Designing a nanobody against a predicted ATPase from Bordetella

The site posed a problem of mixed chemistry. On this mostly helical surface, leucines lay among charged and polar side chains, so a binder had to cover greasy carbon without stripping water from charges it could not pair. The target was a predicted ATPase from Bordetella, possibly just one domain of it, and the binder was a nanobody of 115 residues.

Target sequence: MSARDEFRKALILLDHGKLGCGEDTLKKAIDMAKQESDPVSLVQALVCLGDLFCETGRPAKARPLLAEALDEQQSCEAQYDDLLAEEFGRARQLCGEQGWAVR

Starting binder sequence: QVQLQESGGGLVQPGGSLRLSCAASGSLSDYYLMGWYRQPPGKQREWVATINKAGETYYADSVKGRFAISRDNAKNTVYLQMNDLKPEDTAVYYCNAKKIFGSSWGQGTQVTVSS

Predicted complex (target, then binder):
Amino acid sequence: MSARDEFRKALILLDHGKLGCGEDTLKKAIDMAKQESDPVSLVQALVCLGDLFCETGRPAKARPLLAEALDEQQSCEAQYDDLLAEEFGRARQLCGEQGWAVR
Amino acid sequence: QVQLQESGGGLVQPGGSLRLSCAASGSLSDYYLMGWYRQPPGKQREWVATINKAGETYYADSVKGRFAISRDNAKNTVYLQMNDLKPEDTAVYYCNAKKIFGSSWGQGTQVTVSS
Repeated sequence: MSARDEFRKALILLDHGKLGCGEDTLKKAIDMAKQESDPVSLVQALVCLGDLFCETGRPAKARPLLAEALDEQQSCEAQYDDLLAEEFGRARQLCGEQGWAVR
Repeated sequence: QVQLQESGGGLVQPGGSLRLSCAASGSLSDYYLMGWYRQPPGKQREWVATINKAGETYYADSVKGRFAISRDNAKNTVYLQMNDLKPEDTAVYYCNAKKIFGSSWGQGTQVTVSS
């Protein structure tokens, strides 16, 4: 199982309303993406989980996840800006809505 | 891309009630959360409530116990029952349908709580 596969599994769980299972699967995908050095899956899972925490009234849990995703953008020096445009844009939008400073 | 239309806003006295409706034209099958947001005068838009496909609900602390989100899948409609309204609840209320990457928003409906 790859981080990409785990992320796709999480999306299916979320689509079927299984938020608890989806959260756990997203956390696993984040850990796997770090182990595999897969920045695409890492950012996707971080932003998806951060978005879920914001939407379910848990913004404090979202803040470190969204910050990490945006730090990954800086570390990759625009290499994935086109591929992950929606993810980076969403992370900044969510941080802005919460009043959090972003890099 | 689903289109969302809010209705039910208006002028109400403090302590009163309103029910907002959000009718979806198109399929909601790709959308895992439905929600309500509001933008008070001169402030940023803020989250109010969400409901998932399983019917689980989540609320901002400021509305908990006063507002209730629900959905009617047969009518493809999401509701926000607002009770014990306060002047602080005055805002444009927006319906939102959320995909994993992106959202659909309604045009908004004005709620004004004033004597």

Every structure and every effect on binding described here was computed, and none was measured. Residues are numbered sequentially along each chain, without an antibody numbering scheme, and CDR1, CDR2 and CDR3 are the nanobody's three variable loops. Each round mutated the best design so far, called the baseline, and was compared with it. The starting design could not be placed on the target with confidence.

Round 1. D30P replaced the binder's Asp30, a CDR1 residue with no known partner in the unsettled starting complex. With D30P in place, predicted binding stayed level. Pro30 made no consistent contact with the target. Proline removes a charge and restricts the backbone, but neither seemed to matter here, and the starting design remained the baseline.

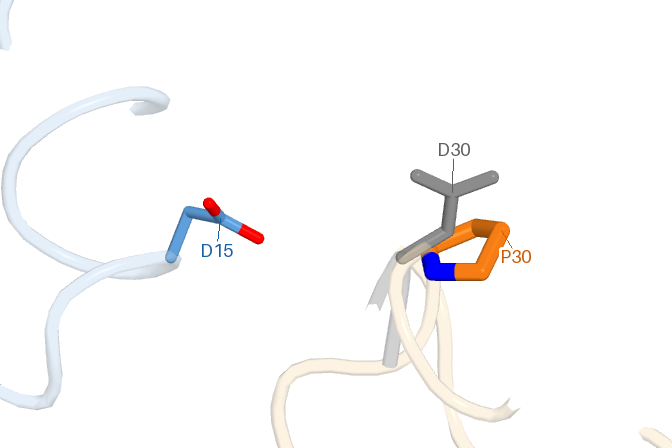
D30P near the target's Asp15, with the old side chain in gray, the new one in orange and target residues in blue. Throughout, dashed lines are the polar contacts of just the one model drawn; the description keeps to bonds found in a majority of the models.

Round 2. S29A and L33D in CDR1 came with F101Y in CDR3, all at positions with no reliable contacts to inspect. Taken as a set, they appeared to disfavor binding in the prediction and were discarded. The variant also lacked a trustworthy pose. Swapping leucine for charged aspartate was the most drastic chemical change, but the loss could not be assigned to any one mutation.

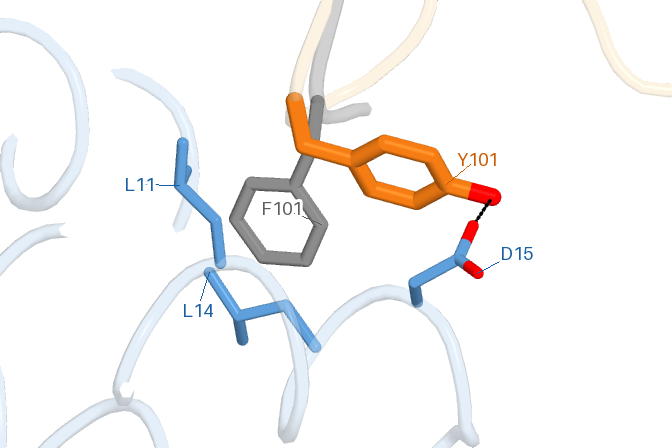
F101Y with the target's Leu11, Leu14 and Asp15, the old binder laid onto the new pose.

Round 3. K98Y put an aromatic ring in place of the binder's Lys98 in CDR3, whose partners were likewise undetermined. The binder's predicted hold on the target became looser, and the lysine stayed. Tyr98 could not be confidently positioned either. The positive charge may have been useful against the target's acidic groups, though no contacts were available to show it.

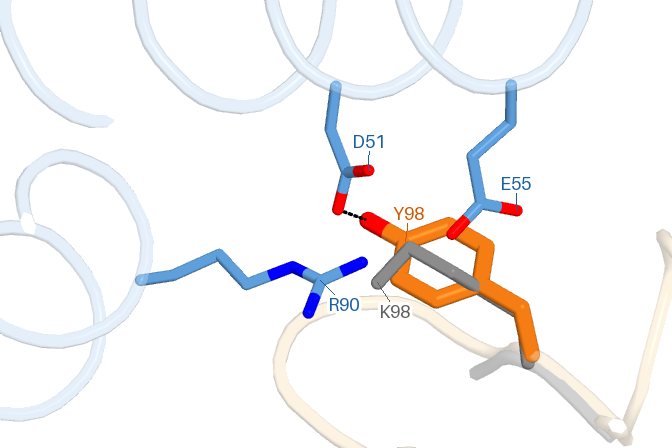
K98Y with the target's Asp51, Glu55 and Arg90.

Round 4. K53D reversed the charge of the binder's Lys53 in CDR2, another residue without an established contact. The computed call on K53D was worse, so it was dropped. The placement remained uncertain and offered no explanation. Aspartate is much shorter than lysine as well as oppositely charged, and either difference could have counted.

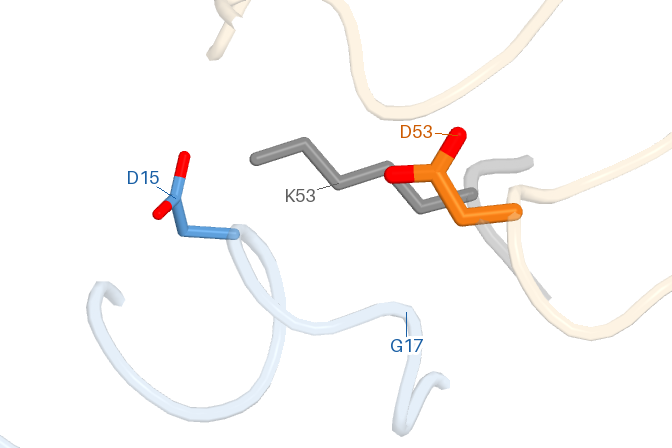
K53D with the target's Asp15 and Gly17.

Round 5. Y32K exchanged the binder's Tyr32 in CDR1, which had no dependable contacts yet, for a flexible, charged chain. The Y32K variant was predicted to bind worse and was set aside. Again no convincing pose emerged. Losing the ring's broad packing surface was a plausible cause, but only on general chemical grounds.

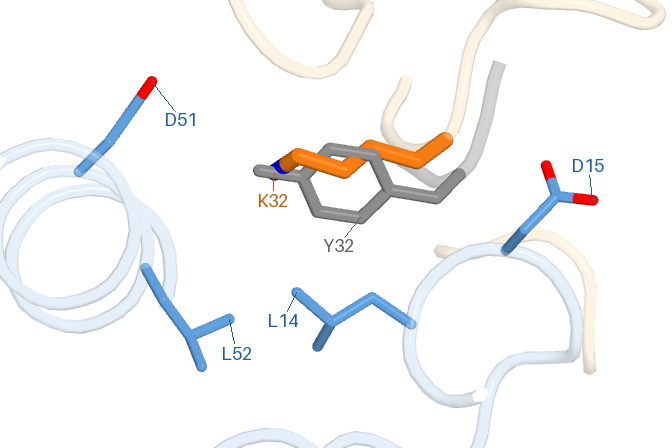
Y32K with the target's Leu14, Asp15, Asp51 and Leu52.

Round 6. S29L in CDR1 was combined with F101V and S103D in CDR3, and none of the old residues had a defined partner. With these mutations, the binder was expected to grip the target about the same. Leu29 grazed the target's Asp15, Val101 grazed its Glu86, and Asp103 formed a salt bridge with its Arg90. An attractive ion pair was thus no guarantee of progress, perhaps because exposed charges are already well satisfied by water. The baseline did not change.

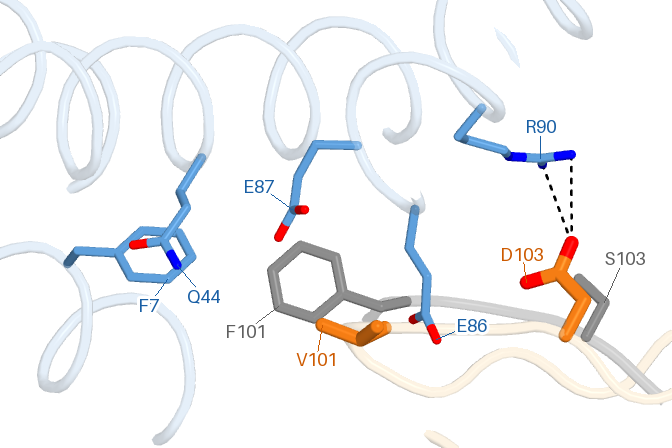
F101V and S103D with target residues including Glu86, Glu87 and Arg90.

Round 7. K99D reversed the charge of the binder's Lys99 in CDR3, still with no reliable picture of what it touched. With K99D in place, predicted binding rose sharply, and this design became the baseline. Yet Asp99 made no lasting contact with the target, so direct contacts did not explain the gain. Removing one of two consecutive lysines may have changed the loop's preferred shape or its charge balance.

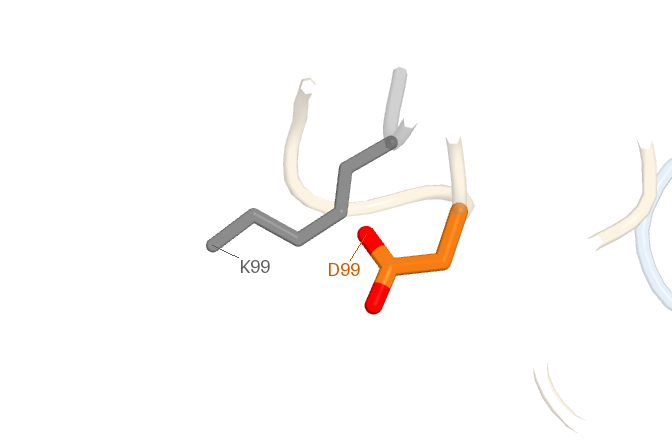
K99D, with no target residue close enough to be drawn.

Round 8. D30N neutralized the binder's Asp30, which in the new baseline only brushed the target's Asp15. Taken on its own, D30N appeared neutral for predicted binding and was not kept. Asn30 brushed the same residue. Any repulsion between the two aspartates had probably been weak, and the indifference to both proline and asparagine suggested a peripheral position.

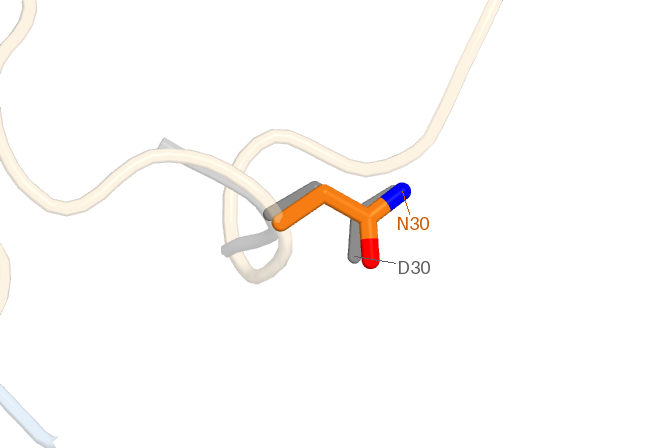
D30N, with no target residue near enough to appear.

Round 9. S29F in CDR1, Y58F in CDR2 and D99K in CDR3 were made together. The binder's Tyr58 had packed against the target's Thr56, while Ser29 and Asp99 had no stable contacts. The predicted hold became far looser, and the set was rejected. Phe29 skimmed the target's Asp15, Phe58 lay against Leu19 and Thr56, and Lys99 found no steady partner. The binder's Lys98 and Phe101 gained packing on Asp51 and Glu87, respectively. However, its Lys53 lost a hydrogen bond to the Asp15 backbone and its packing on Gly17, and its Gln44 left the target's Gly96. Undoing K99D was the likeliest cause, given round 7, though this combination did not isolate it.

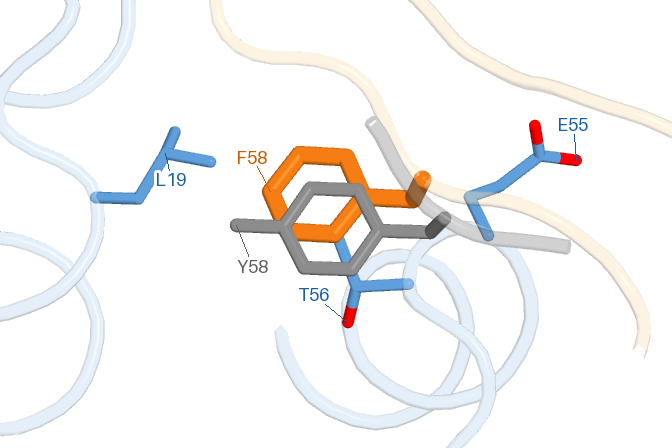
Y58F with the target's Leu19, Glu55 and Thr56.

Round 10. N52S shortened the binder's Asn52 in CDR2, which had rested against the target's Leu19. The computed call was better, and N52S joined K99D in the baseline. Ser52 still packed on Leu19, and the contact between the binder's Gln44 and the target's Gly96 disappeared, evidently a dispensable one. A leucine side chain offers no hydrogen bonds to an amide, so the smaller serine may have fitted beside it with less polar bulk to bury.

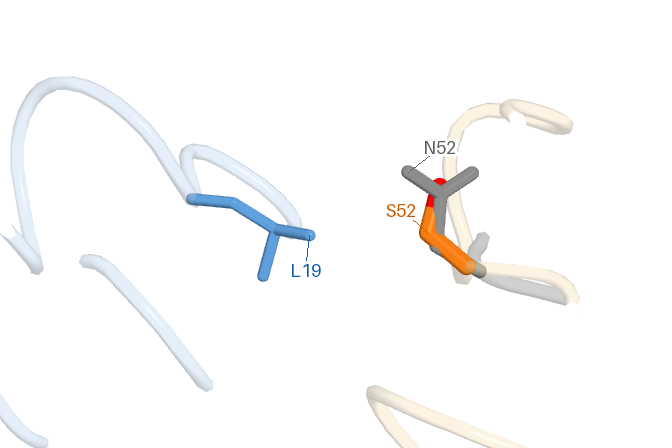
N52S with the target's Leu19.

Round 11. Y32M replaced the binder's Tyr32, now seen packing on the target's Leu14. The Y32M variant was predicted to bind worse, so tyrosine was retained. Met32 still reached Leu14, which meant that simply making the contact was not enough. Both lysine and methionine had fallen short here, suggesting that a rigid, flat ring covered this spot better than a flexible chain.

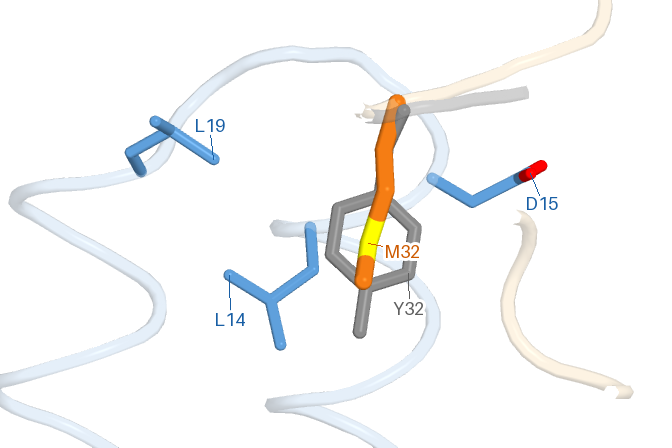
Y32M with the target's Leu14, Asp15 and Leu19.

Round 12. I100F enlarged the binder's Ile100 in CDR3, which had packed against the target's Leu11 and Asp15. With I100F, the binder was expected to grip the target far worse, and the mutation was discarded. Phe100 packed on Leu11 and Leu14 instead. CDR2 contacts shifted too: the binder's Lys53 gave up packing on Gly17 for packing and a salt bridge with Asp15, while Ala54 settled on Gly17. The ring was probably too bulky for its place and disturbed the fit, a cost the new contacts did not repay.

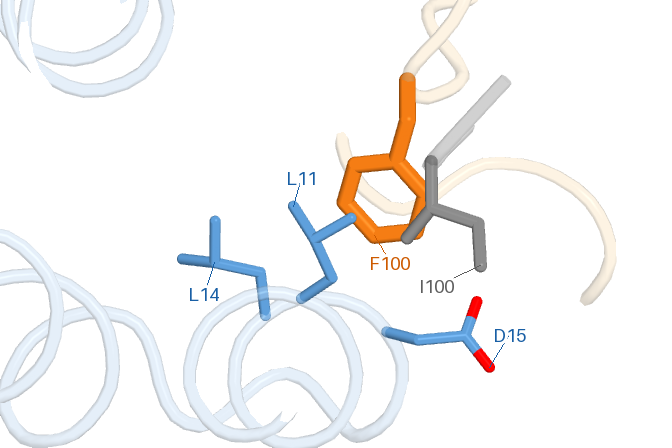
I100F with the target's Leu11, Leu14 and Asp15.

Round 13. I100V trimmed one carbon from the same Ile100, seated against the target's Leu11 and Asp15. With I100V in place, predicted binding stayed level, and isoleucine remained. Val100 preserved both contacts. Together with round 12, this suggested that the position suited a compact, branched side chain and tolerated a little less volume more readily than an aromatic ring.

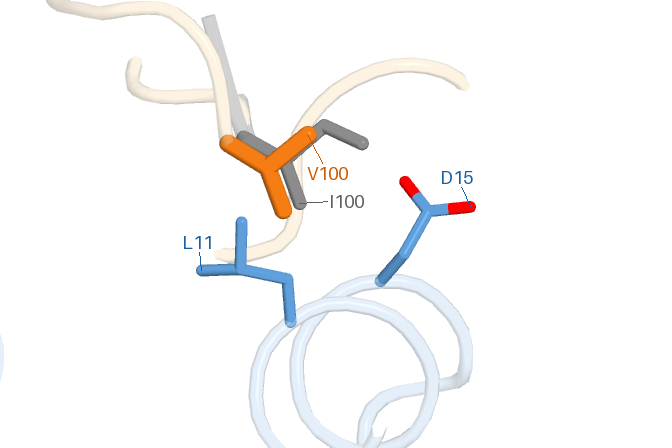
I100V with the target's Leu11 and Asp15.

Round 14. A54S added a hydroxyl to the binder's Ala54 in CDR2, which had only just reached the target's Gly17. On its own, A54S appeared to leave predicted binding unchanged and was not adopted. Ser54 made the same glancing contact. The hydroxyl apparently found no partner and added too little reach to matter.

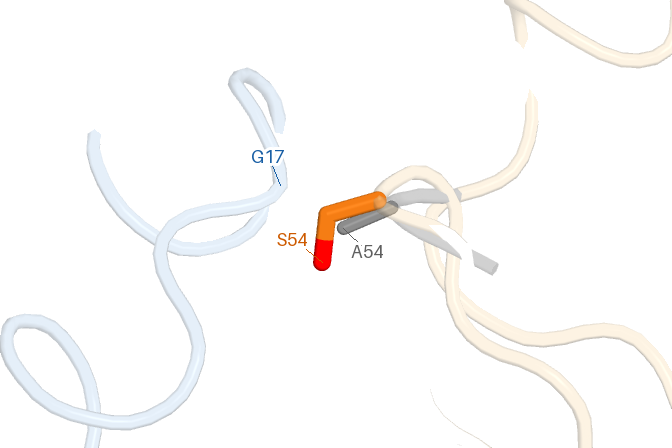
A54S with the target's Gly17.

Round 15. Y58N substituted a short amide for the binder's Tyr58, whose ring had lain against the target's Thr56. The predicted hold became much looser, and the baseline stood. Asn58 had no persistent contact with the target. The binder's Lys53 picked up packing on His16, and its Lys98 on Glu55, without making up the loss. Asparagine was probably too short and polar to replace the ring, which marked position 58 as an important packing point.

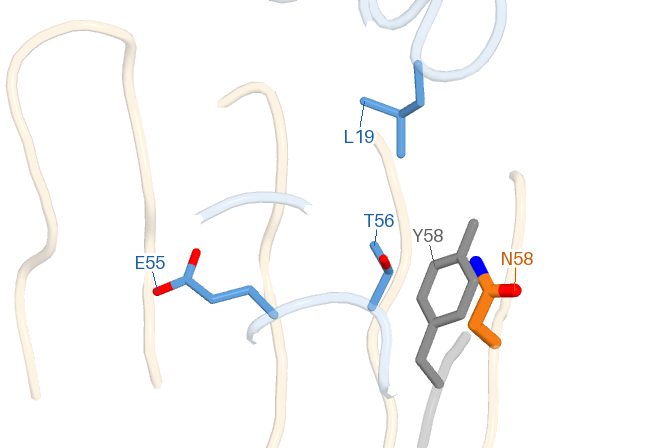
Y58N with the target's Leu19, Glu55 and Thr56.

Round 16. Y31F in CDR1 accompanied A54L and Y58F in CDR2. The binder's Tyr31 had lacked a steady contact, Ala54 had grazed the target's Gly17, and Tyr58 had packed on Thr56. The computed call on the trio was better, and all three entered the baseline. Phe31 still made no regular contact, but Leu54 packed on Gly17 and Phe58 covered Leu19 as well as Thr56. The binder's framework Trp47 also gained a hydrogen bond to the backbone of Glu55. Broader nonpolar packing by CDR2 was a reasonable explanation, since glycine leaves room for a neighbor's side chain, but no single mutation could be credited. Y58F had also been in the rejected set of round 9, a reminder that a group's result says little about each member.

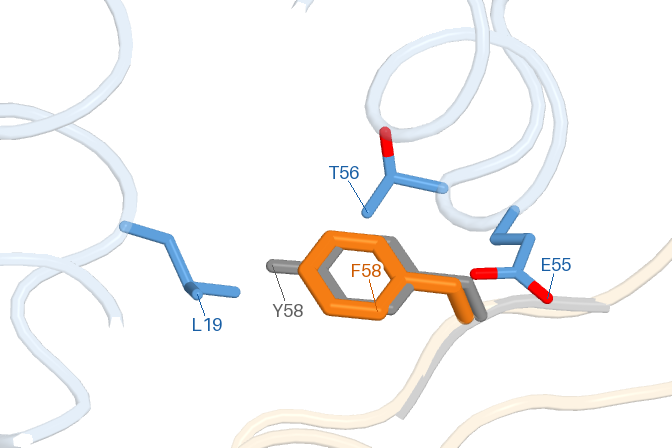
Y58F with the target's Leu19, Glu55 and Thr56.

Round 17. N96D placed a negative charge on the binder's Asn96 in CDR3, which had lightly touched the target's Glu55. The N96D variant brought no predicted gain or loss and was not carried forward. Asp96 sat close to the like-charged Glu55. The binder's Tyr37 gained a hydrogen bond to the target's Arg90, while Trp47 lost its bond to the Glu55 backbone. These changes may have roughly cancelled.

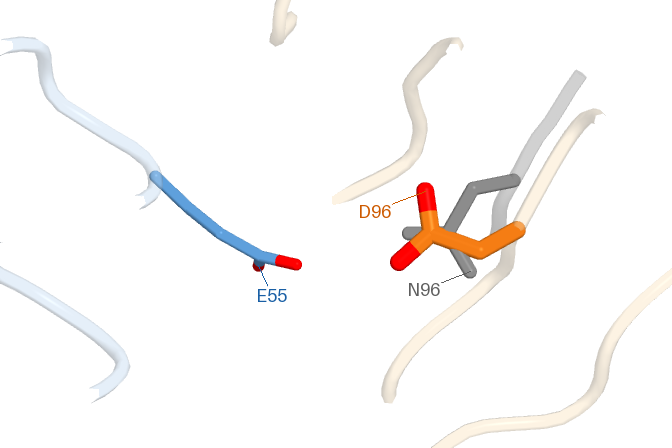
N96D with the target's Glu55.

Round 18. K53Y replaced the binder's Lys53, which had hydrogen-bonded to the backbone of the target's Asp15. With K53Y, the binder was expected to grip the target worse, so lysine was kept. Tyr53 lost that bond and made only faint contact with His16 and Gly17. As aspartate had also fared worse here, the position seemed to need a long, flexible hydrogen-bond donor, possibly helped by its positive charge.

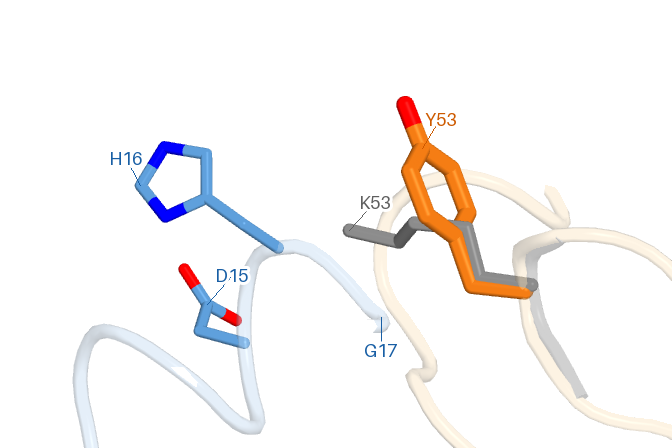
K53Y with the target's Asp15, His16 and Gly17.

The best design overall was the baseline from round 16, carrying Y31F, N52S, A54L, Y58F and K99D. It was predicted to bind far better than the starting design, and its interface was modelled with confidence.

Final binder sequence: QVQLQESGGGLVQPGGSLRLSCAASGSLSDFYLMGWYRQPPGKQREWVATISKLGETFYADSVKGRFAISRDNAKNTVYLQMNDLKPEDTAVYYCNAKDIFGSSWGQGTQVTVSS

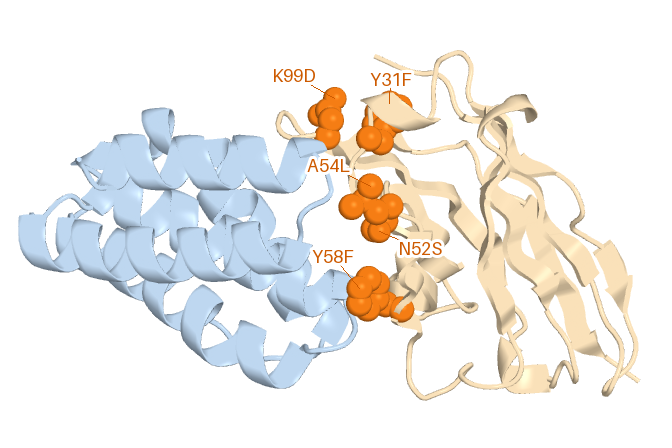
The whole final complex, with the target in pale blue, the binder in pale orange and the side chains that differ from the start as orange spheres.

The predictions favored a binder that covered the target's leucines with well-fitted side chains. The target's Leu19 was the hub, contacted by the binder's Tyr32, Leu33, Ser52 and Phe58. Aromatic rings were preferred at binder position 32, which also covered Leu14, and at 58, which also covered Thr56. Position 52 did better with serine than asparagine, and position 100 needed a compact isoleucine or valine against Leu11 and Asp15. Leu54 against Gly17 belonged to a favorable combination but was never tested alone.

The favored polar contacts centered on the target's Glu55. The binder's Lys98 formed salt bridges with it and with Asp51, despite lying near the like-charged Arg90. Tyr37 hydrogen-bonded to Glu55, Trp47 and Thr50 bonded to its backbone, and Trp47 also packed along Glu55, Thr56 and Gly57. Elsewhere, the binder's Lys53 bonded to the backbone of Asp15. Aspartate in place of lysine at binder position 99 gave the one large predicted gain, although it made no steady contact.

The predictions argued against replacing the binder's Lys53 or Lys98, restoring lysine at 99, putting a flexible chain at 32 or a short polar one at 58, and crowding position 100 with a ring. They gave no reason to prefer a variant merely because it showed a new salt bridge.